The binder covers a mixed surface on a bacterial LysM domain-containing protein: a stretch of helix, an exposed strand and the loops beside them. The design is a minibinder of 63 residues.

Target sequence: MEGELKKLKIEAYASIDYGESDKIGEFQVMFNPSTYSRKYEIKYDSASGKGTTGSNQKFELIPPQEYSFDFLFDGTGASAGLQDVTETIERFLELAAKINSDTHRPNYLKISWGSLISECILKSAEISYTLFKPDGYPLRAKLKAIFAENVDDQKRAAEEGKNSPDLTHYRQVKKGDTLPLMAYRIYGNPAYYLEVAKANHLTNFRRLKVGDTLRFPPINQRAGL

Starting binder sequence: MEKKIFYVLYLGEIVRLELKNNEVVKVKIPDYPNPIFIKIDLEANPPTIRFYFSEESAKKALQ

Co-folded model of the target and the binder:
Amino acid sequence: MEGELKKLKIEAYASIDYGESDKIGEFQVMFNPSTYSRKYEIKYDSASGKGTTGSNQKFELIPPQEYSFDFLFDGTGASAGLQDVTETIERFLELAAKINSDTHRPNYLKISWGSLISECILKSAEISYTLFKPDGYPLRAKLKAIFAENVDDQKRAAEEGKNSPDLTHYRQVKKGDTLPLMAYRIYGNPAYYLEVAKANHLTNFRRLKVGDTLRFPPINQRAGL
Amino acid sequence: MEKKIFYVLYLGEIVRLELKNNEVVKVKIPDYPNPIFIKIDLEANPPTIRFYFSEESAKKALQ
């Protein structure tokens, strides 16, 4: 059913390599979020002007992107399959937030929703309980999850052939976009447009077609996770 | 007007919450290192079995 809405899915892994043997479990949302937000934080260093020959043009201090999703949990409708809101939220938190006893850290996560693919970790969760049964058992809740996108030094090194393209961002070209402008919005530095051009096999970056989707690979991949 | 104390069974633990209506409260739970926050609309929801007024009531519910 190609027209069926794909549900947002969160997969948990024991390793930052996201190997299939390290998959611990998965969680599918009850409802796709109606919105989500990204937070970009750009730090410019005056030292970035040193070695204008390009050796120091890259910003070592670009922090990981944050995603914020509002997940709705509703146990009132027949379509919910009589799912227990409490148990569903606890399953999410056990998968995403609890320390893994084997690795001594929370699991690594992969969020998949249509073209959105993000390798991340859960940063925080806020659960707002909005409706209860007369006996006090929750019937509705909203979970605001903040995720921090993984930045891994191995991903920078494995642009030599090791890292998966699953760590990329995809952006559709809009009217008035240029490759340096799009690179600035994502990386905080327009000079990265050359890496984007290489990643998309563009021979003439001035001829972007509105509607085309471009791949933006991670540039600052080392995160000290 | 004043915060109310509730005890809730949450993630396998009895958690003491000092809540004011719609106030966000940080919760500390063993083995959960990242911040977890709870907010409850107390005016829309009765104080009930899952949110207990005493630790004794919450412990009884675990049995």
């Amino acid at each position: 059913m190609e027209g069926e809405l794909k549900k947002l899915k969160i997969e948990a892994y024991a390793s930052i390599d996201y190997g299939e043997s390290d998959k611990i479990g998965e969680f599918q949302v009850m409802f796709n979020p109606s919105t989500y937000s990204r937070k970009y934080e750009i730090k410019y260093d005056s030292a970035s002007g040193k070695g204008t020959t390009g050796s120091n043009q890259k910003f070592e201090l670009i922090p990981p992107q944050e995603y914020s999703f509002d997940f709705l949990f509703d146990g009132t409708g027949a379509s919910a399959g009589l799912q227990d809101v409490t148990e569903t939220i606890e399953r999410f938190l056990e998968l995403a937030a609890k320390i893994n006893s084997d690795t001594h850290r929370p699991n690594y996560l992969k969020i998949s929703w249509g073209s959105l693919i993000s390798e991340c970790i859960l940063k925080s969760a806020e659960i707002s309980y909005t409706l209860f049964k007369p006996d006090g058992y929750p019937l509705r809740a909203k979970l605001k999850a903040i995720f921090a996108e993984n930045v891994d030094d191995q991903k920078r090194a494995a642009e030599e052939g090791k890292n998966s393209p699953d760590l990329t961002h995809y952006r559709q070209v809009k009217k008035g976009d240029t490759l340096p402008l799009m690179a600035y919005r994502i990386y905080g530095n327009p000079a990265y447009y050359l890496e984007v051009a290489k990643a998309n096999h563009l021979t003439n970056f001035r001829r972007l077609k509105v509607g085309d989707t471009l791949r933006f690979p991670p540039i600052n991949q080392r995160a000290g996770l | 007007m004043e915060k109310k104390i509730f005890y809730v069974l949450y993630l396998g633990e009895i958690v003491r919450l000092e809540l004011k209506n719609n106030e966000v409260v940080k919760v500390k739970i063993p083995d959960y290192p990242n911040p977890i926050f709870i907010k409850i609309d107390l005016e829309a929801n009765p104080p009930t079995i899952r949110f207990y007024f005493s630790e004794e009531s919450a412990k009884k519910a675990l049995q």

No binding has been measured; every structure and outcome here is computed. Each trial mutates the running best, which at first is the starting binder, and is compared with it.

## Trial 1

What does the loop mutation N34D do?

Prediction: Predicted affinity decreases sharply. Binder N34 hydrogen-bonds to the backbone of target L122 and rests against K123. Aspartate adds a negative charge and cannot donate a side-chain hydrogen bond, which may suit this spot poorly, though the variant has no reliable modelled position to confirm it.

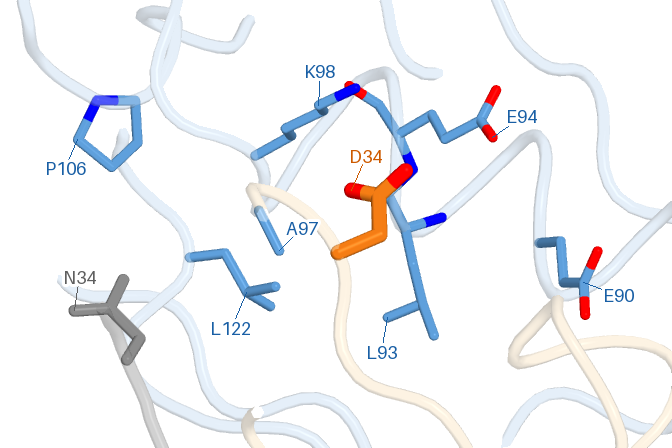
N34D overlaid on the earlier pose, with the old side chain gray, the new one orange and target residues, including A97, P106 and L122, blue. These views use one predicted model apiece and draw its polar contacts as dashes; the description keeps to bonds found in a majority of the models.

## Trial 2

How does Y32H, in the same loop, fare?

Prediction: There is a large decrease in predicted affinity. Binder Y32 lies across target L93, E94, A97 and K98, at the end of the helix. The smaller, more polar histidine probably covers this patch less well, but its placement is uncertain.

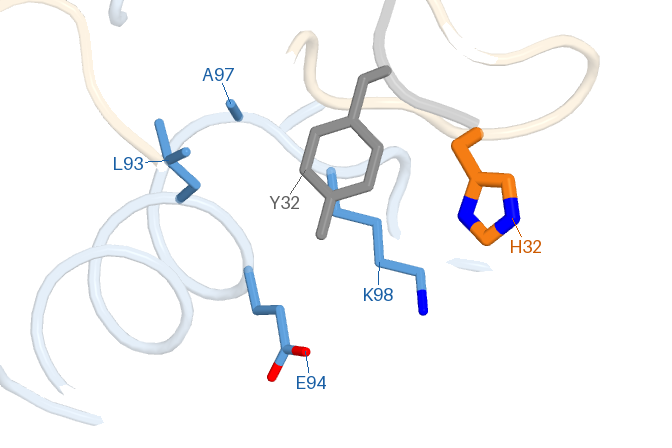
Y32H overlaid on the earlier pose beside target L93, E94, A97 and K98.

## Trial 3

What follows from I40W+N45D?

Prediction: Modelled affinity decreases. Binder I40, on the third strand, touches target F132, while binder loop residue N45 hydrogen-bonds to the backbone of target T130 and F132. Either the added bulk or the new charge could interfere; the variant's complex is too uncertain to say which.

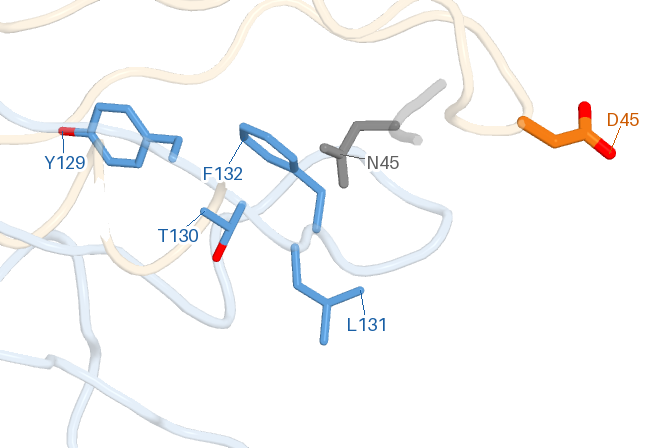
N45D superimposed on the earlier pose near target T130, L131 and F132.

## Trial 4

What about K39T+T48R?

Prediction: Expected affinity decreases steeply, and no dependable binding arrangement emerges. Binder K39, on the third strand, pairs through its backbone with target I127 and Y129. Binder loop residue T48 hydrogen-bonds to the backbone of target D135 and G136. A long arginine may crowd that target loop, though this pair does not isolate its effect.

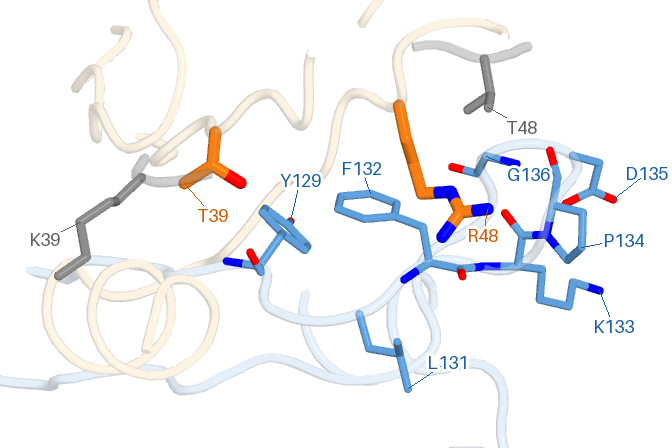
K39T+T48R on the earlier pose, with target Y129, F132, D135 and G136.

## Trial 5

How does the binder respond to F51I?

Prediction: Its predicted affinity decreases greatly. Binder F51 reaches from a loop to target F132. Shorter, branched isoleucine may be unable to replace that aromatic contact, although the variant cannot be placed with confidence.

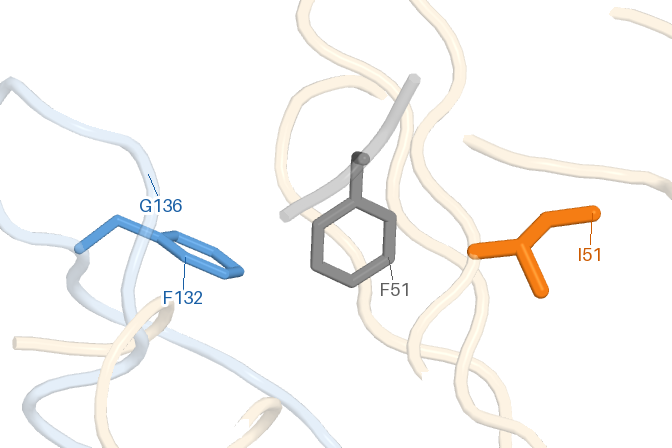
F51I overlaid on the earlier pose next to target F132 and G136.

## Trial 6

What happens with T48G?

Prediction: Predicted affinity increases, and T48G enters the running best. The threonine's contacts with target D135 and G136 give way to a hydrogen bond between the backbones of binder G48 and target G136. Flexible and lacking a side chain, glycine plausibly lets the loops meet more comfortably.

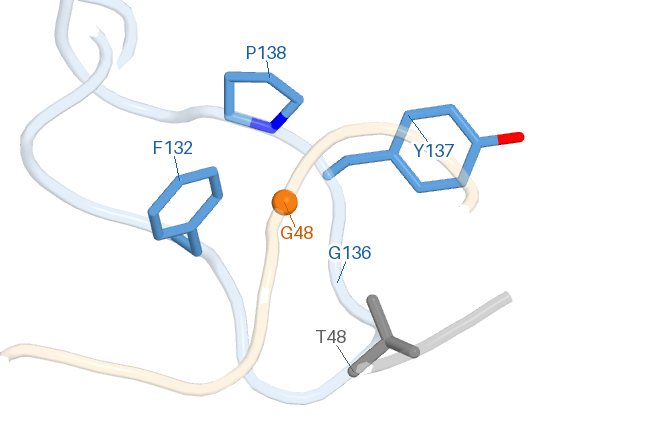
T48G, with the old binder overlaid on the new pose, near target F132, G136 and Y137.

## Trial 7

Where does the loop pair N34I+N45M lead?

Prediction: Computed affinity increases, and both mutations carry forward. Binder N34, which by now touches only target K123, becomes an isoleucine nestled against A97, L122, K123 and S124. Binder M45 keeps the asparagine's contact with target F132. Binder P35, P46 and I49 also gain contacts with target S124, P134 and G136, respectively. Broader packing is a likely reason, but neither mutation can be credited alone.

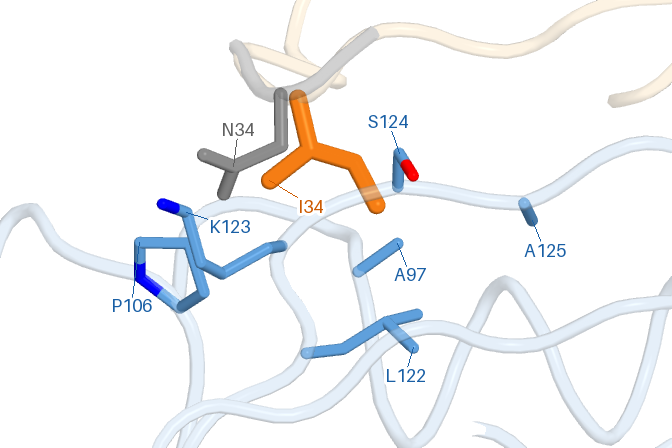
N34I among target A97, L122, K123 and S124.

## Trial 8

What is the effect of F51S+F53W?

Prediction: Predicted affinity is about the same, so neither loop mutation is kept. At this stage binder F51 only grazes target G136, and serine makes no lasting contact. Binder W53 reaches target P138, whereas F53 has no regular partner. Unlike in trial 5, the ring at position 51 may have little to lose, or the mutations may offset each other.

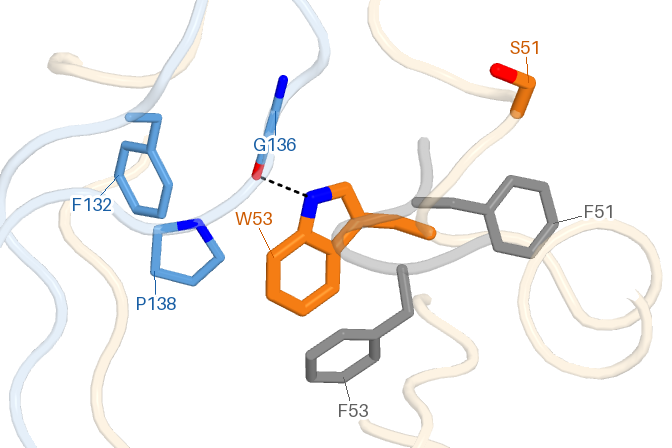
F51S+F53W, with the old binder overlaid on the new pose, near target F132, G136 and P138.

## Trial 9

How does P33M+K39T turn out?

Prediction: A large decrease in modelled affinity follows, with no trustworthy placement. Binder P33 sits in a loop against target I99 and P106, and binder K39 lies along the target strand. Losing proline's rigid ring could loosen the loop, but K39T may also contribute.

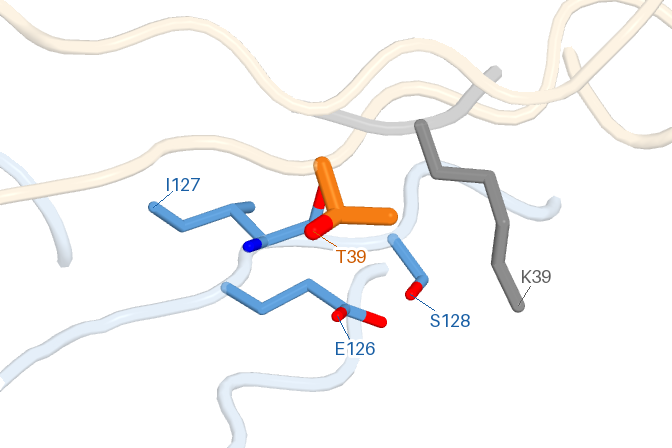
K39T superimposed on the earlier pose beside target E126, I127 and S128.

## Trial 10

What comes of L9H+D41F?

Prediction: Predicted affinity decreases markedly. Binder L9, on the first strand, just brushes target E90, and binder D41, just past the third strand, shares a backbone hydrogen bond with target Y129. These contacts do not explain the loss, and the variant's position is unresolved.

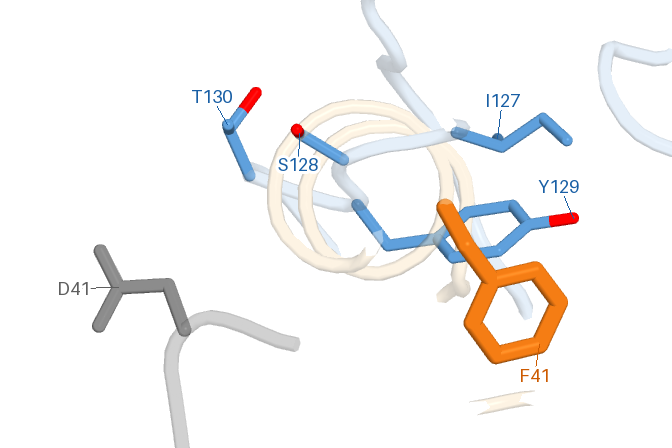
D41F on the earlier pose near target S128, Y129 and T130.

## Trial 11

What changes with Y10L+I49G?

Prediction: Expected affinity increases, making this the running best. On the binder's first strand, position 10 trades a hydrogen bond to target Y129 for packing against E90. Binder loop position 49 trades packing on target G136 for a backbone hydrogen bond with D135. Binder R50 now also meets target T86, and binder F51 meets target Y129 and F132. Together, the smaller residues may make room for that loop to settle.

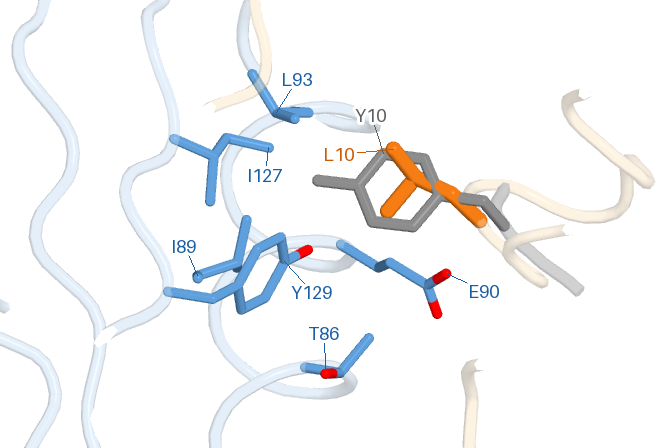
Y10L with target E90, L93, I127 and Y129.

## Trial 12

How does I34T compare?

Prediction: Computed affinity holds about level, and isoleucine stays. Threonine still touches target A97 and L122 and adds a hydrogen bond to the A97 backbone, perhaps compensating for lost contact with K123 and S124. This loop position seems to accept either uncharged, branched side chain.

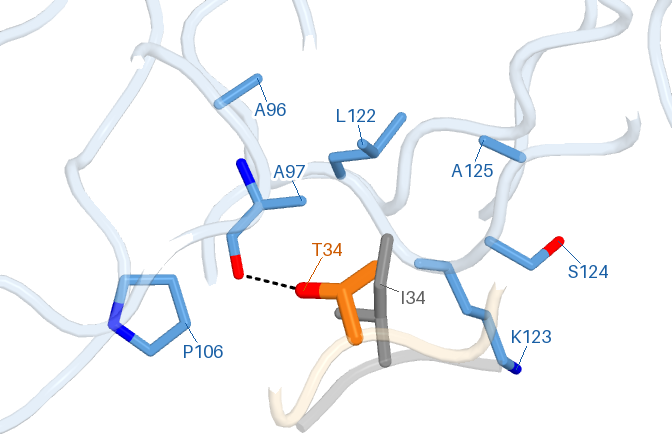
I34T surrounded by target A97, L122, K123 and S124.

## Trial 13

What does Y32W+K39A bring?

Prediction: Predicted affinity decreases substantially. Binder W32 retains target L93 and A97 but loses E94 and K98, and neighboring binder D31 loses its hold on target K98 and I99. Binder A39 preserves the lysine's strand contacts. Despite a new salt bridge from binder K26 to target E126, the pattern suggests that the larger ring disturbs its loop, though Y32W is not tested alone.

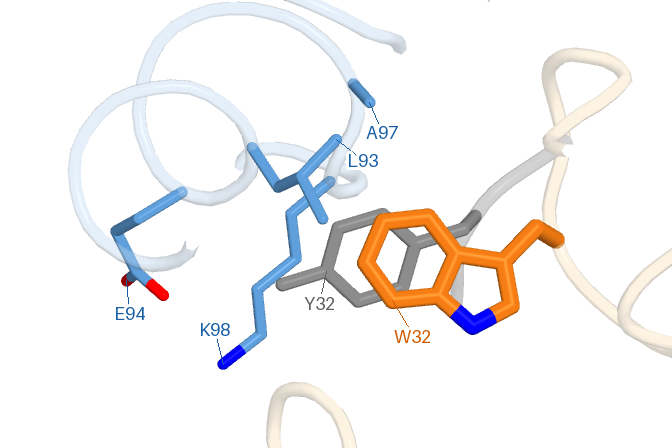
Y32W facing target L93, E94, A97 and K98.

## Trial 14

What results from V8H+V15I, on the first and second strands?

Prediction: Modelled affinity increases, and both join the running best. Neither valine consistently touches the target, nor does I15, but binder H8 leans on target Y129 and hydrogen-bonds to it. Binder I40 also gains contact with that tyrosine, and binder R50 gains a backbone hydrogen bond with target G136. Histidine looks the likelier contributor, but the pair leaves that unproven.

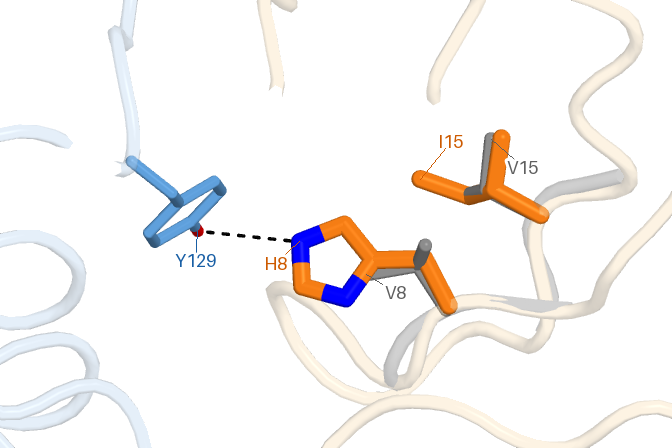
V8H+V15I shown with target Y129.

## Trial 15

What does K39T do by itself?

Prediction: Predicted affinity is essentially unchanged, and lysine remains. Threonine makes the same backbone hydrogen bonds with target I127 and Y129 and still touches S128, so the main chain seems to do the work. This points toward T48R and P33M as the problems in trials 4 and 9, although those involve earlier designs.

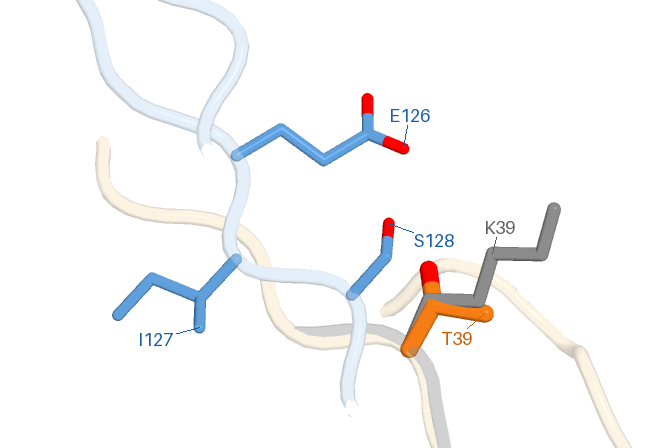
K39T alongside target E126, I127 and S128.

## Trial 16

How do the loop mutations A44L+G49D fare?

Prediction: They decrease expected affinity. Binder position 44 touches target F132 either way. Binder D49 loses the glycine's backbone bond to target D135, while binder R50 loses its salt bridge with target D84 and backbone bond with G136. The new aspartate may be repelled by target D135 or restrict the loop's shape.

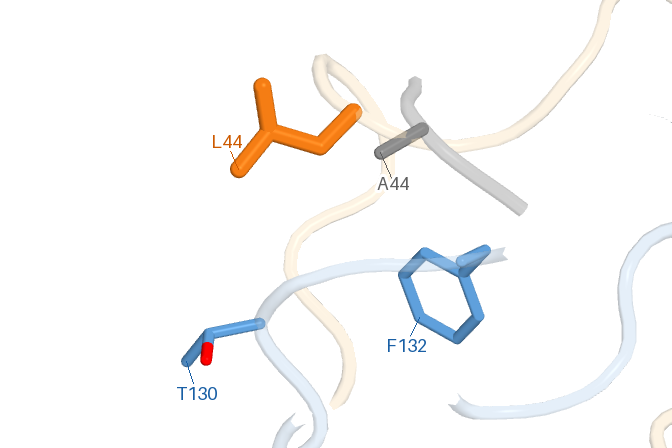
A44L beside target T130 and F132.

## Trial 17

What is the outcome of D31E?

Prediction: Computed affinity hardly moves, and the running best stands. Both loop residues touch target K98 and share a backbone hydrogen bond with I99. The longer glutamate adds a salt bridge with target K98, but surface ion pairs compete with water, which may explain why it brings no clear benefit.

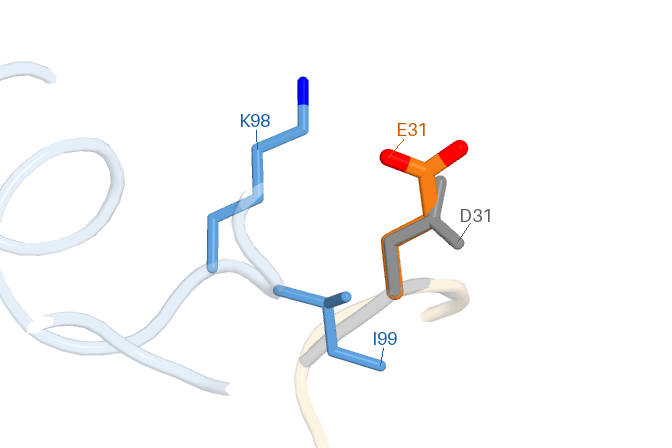
D31E next to target K98 and I99.

## Trial 18

What happens under P47V+G48T?

Prediction: Predicted affinity decreases sharply. Binder P47 and G48 skim the target loop around D135 and G136. Valine makes no persistent contact, and although threonine hydrogen-bonds to the backbone of target D135, binder R50 loses its backbone bond with target G136. Replacing proline and glycine probably reshapes the loop, consistent with the preference for glycine in trial 6.

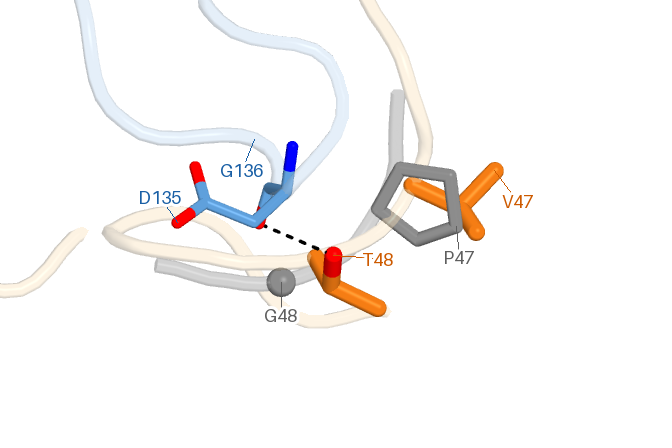
P47V+G48T near target D135 and G136.

## The overall best

The best design comes from trial 14 and carries V8H+Y10L+V15I+N34I+N45M+T48G+I49G. Its predicted affinity is far above that of the starting binder, and its interface is modelled with confidence.

Final binder sequence: MEKKIFYHLLLGEIIRLELKNNEVVKVKIPDYPIPIFIKIDLEAMPPGGRFYFSEESAKKALQ

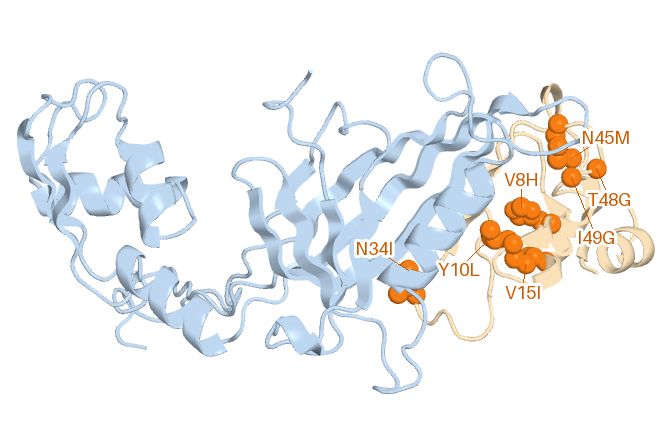
The final complex, with the target pale blue, the binder pale orange and side chains that differ from the start as orange spheres.

## What does this target want from a binder?

The predictions favor backbone pairing along the target strand: binder P35, F37, K39 and D41 bond to target A125, I127 and Y129, with lysine or threonine acceptable at binder position 39. Near the target helix, they favor binder Y32, P33 and an uncharged, branched residue at 34. Polar, aromatic H8 against target Y129 and aliphatic L10 against target E90 also appear suitable, though each arrives with another mutation.

Opposite the target loop around G136, the predictions favor glycines at binder positions 48 and 49. Next to them, binder R50 forms salt bridges with target D84 and E90, while nonpolar binder M45 and F51 cover target F132.

They disfavor histidine at binder position 32 and aspartate at 34. On the less certain evidence of paired mutations, they also argue against tryptophan at 32, arginine at 48, aspartate at 49 and replacing the prolines at 33 and 47.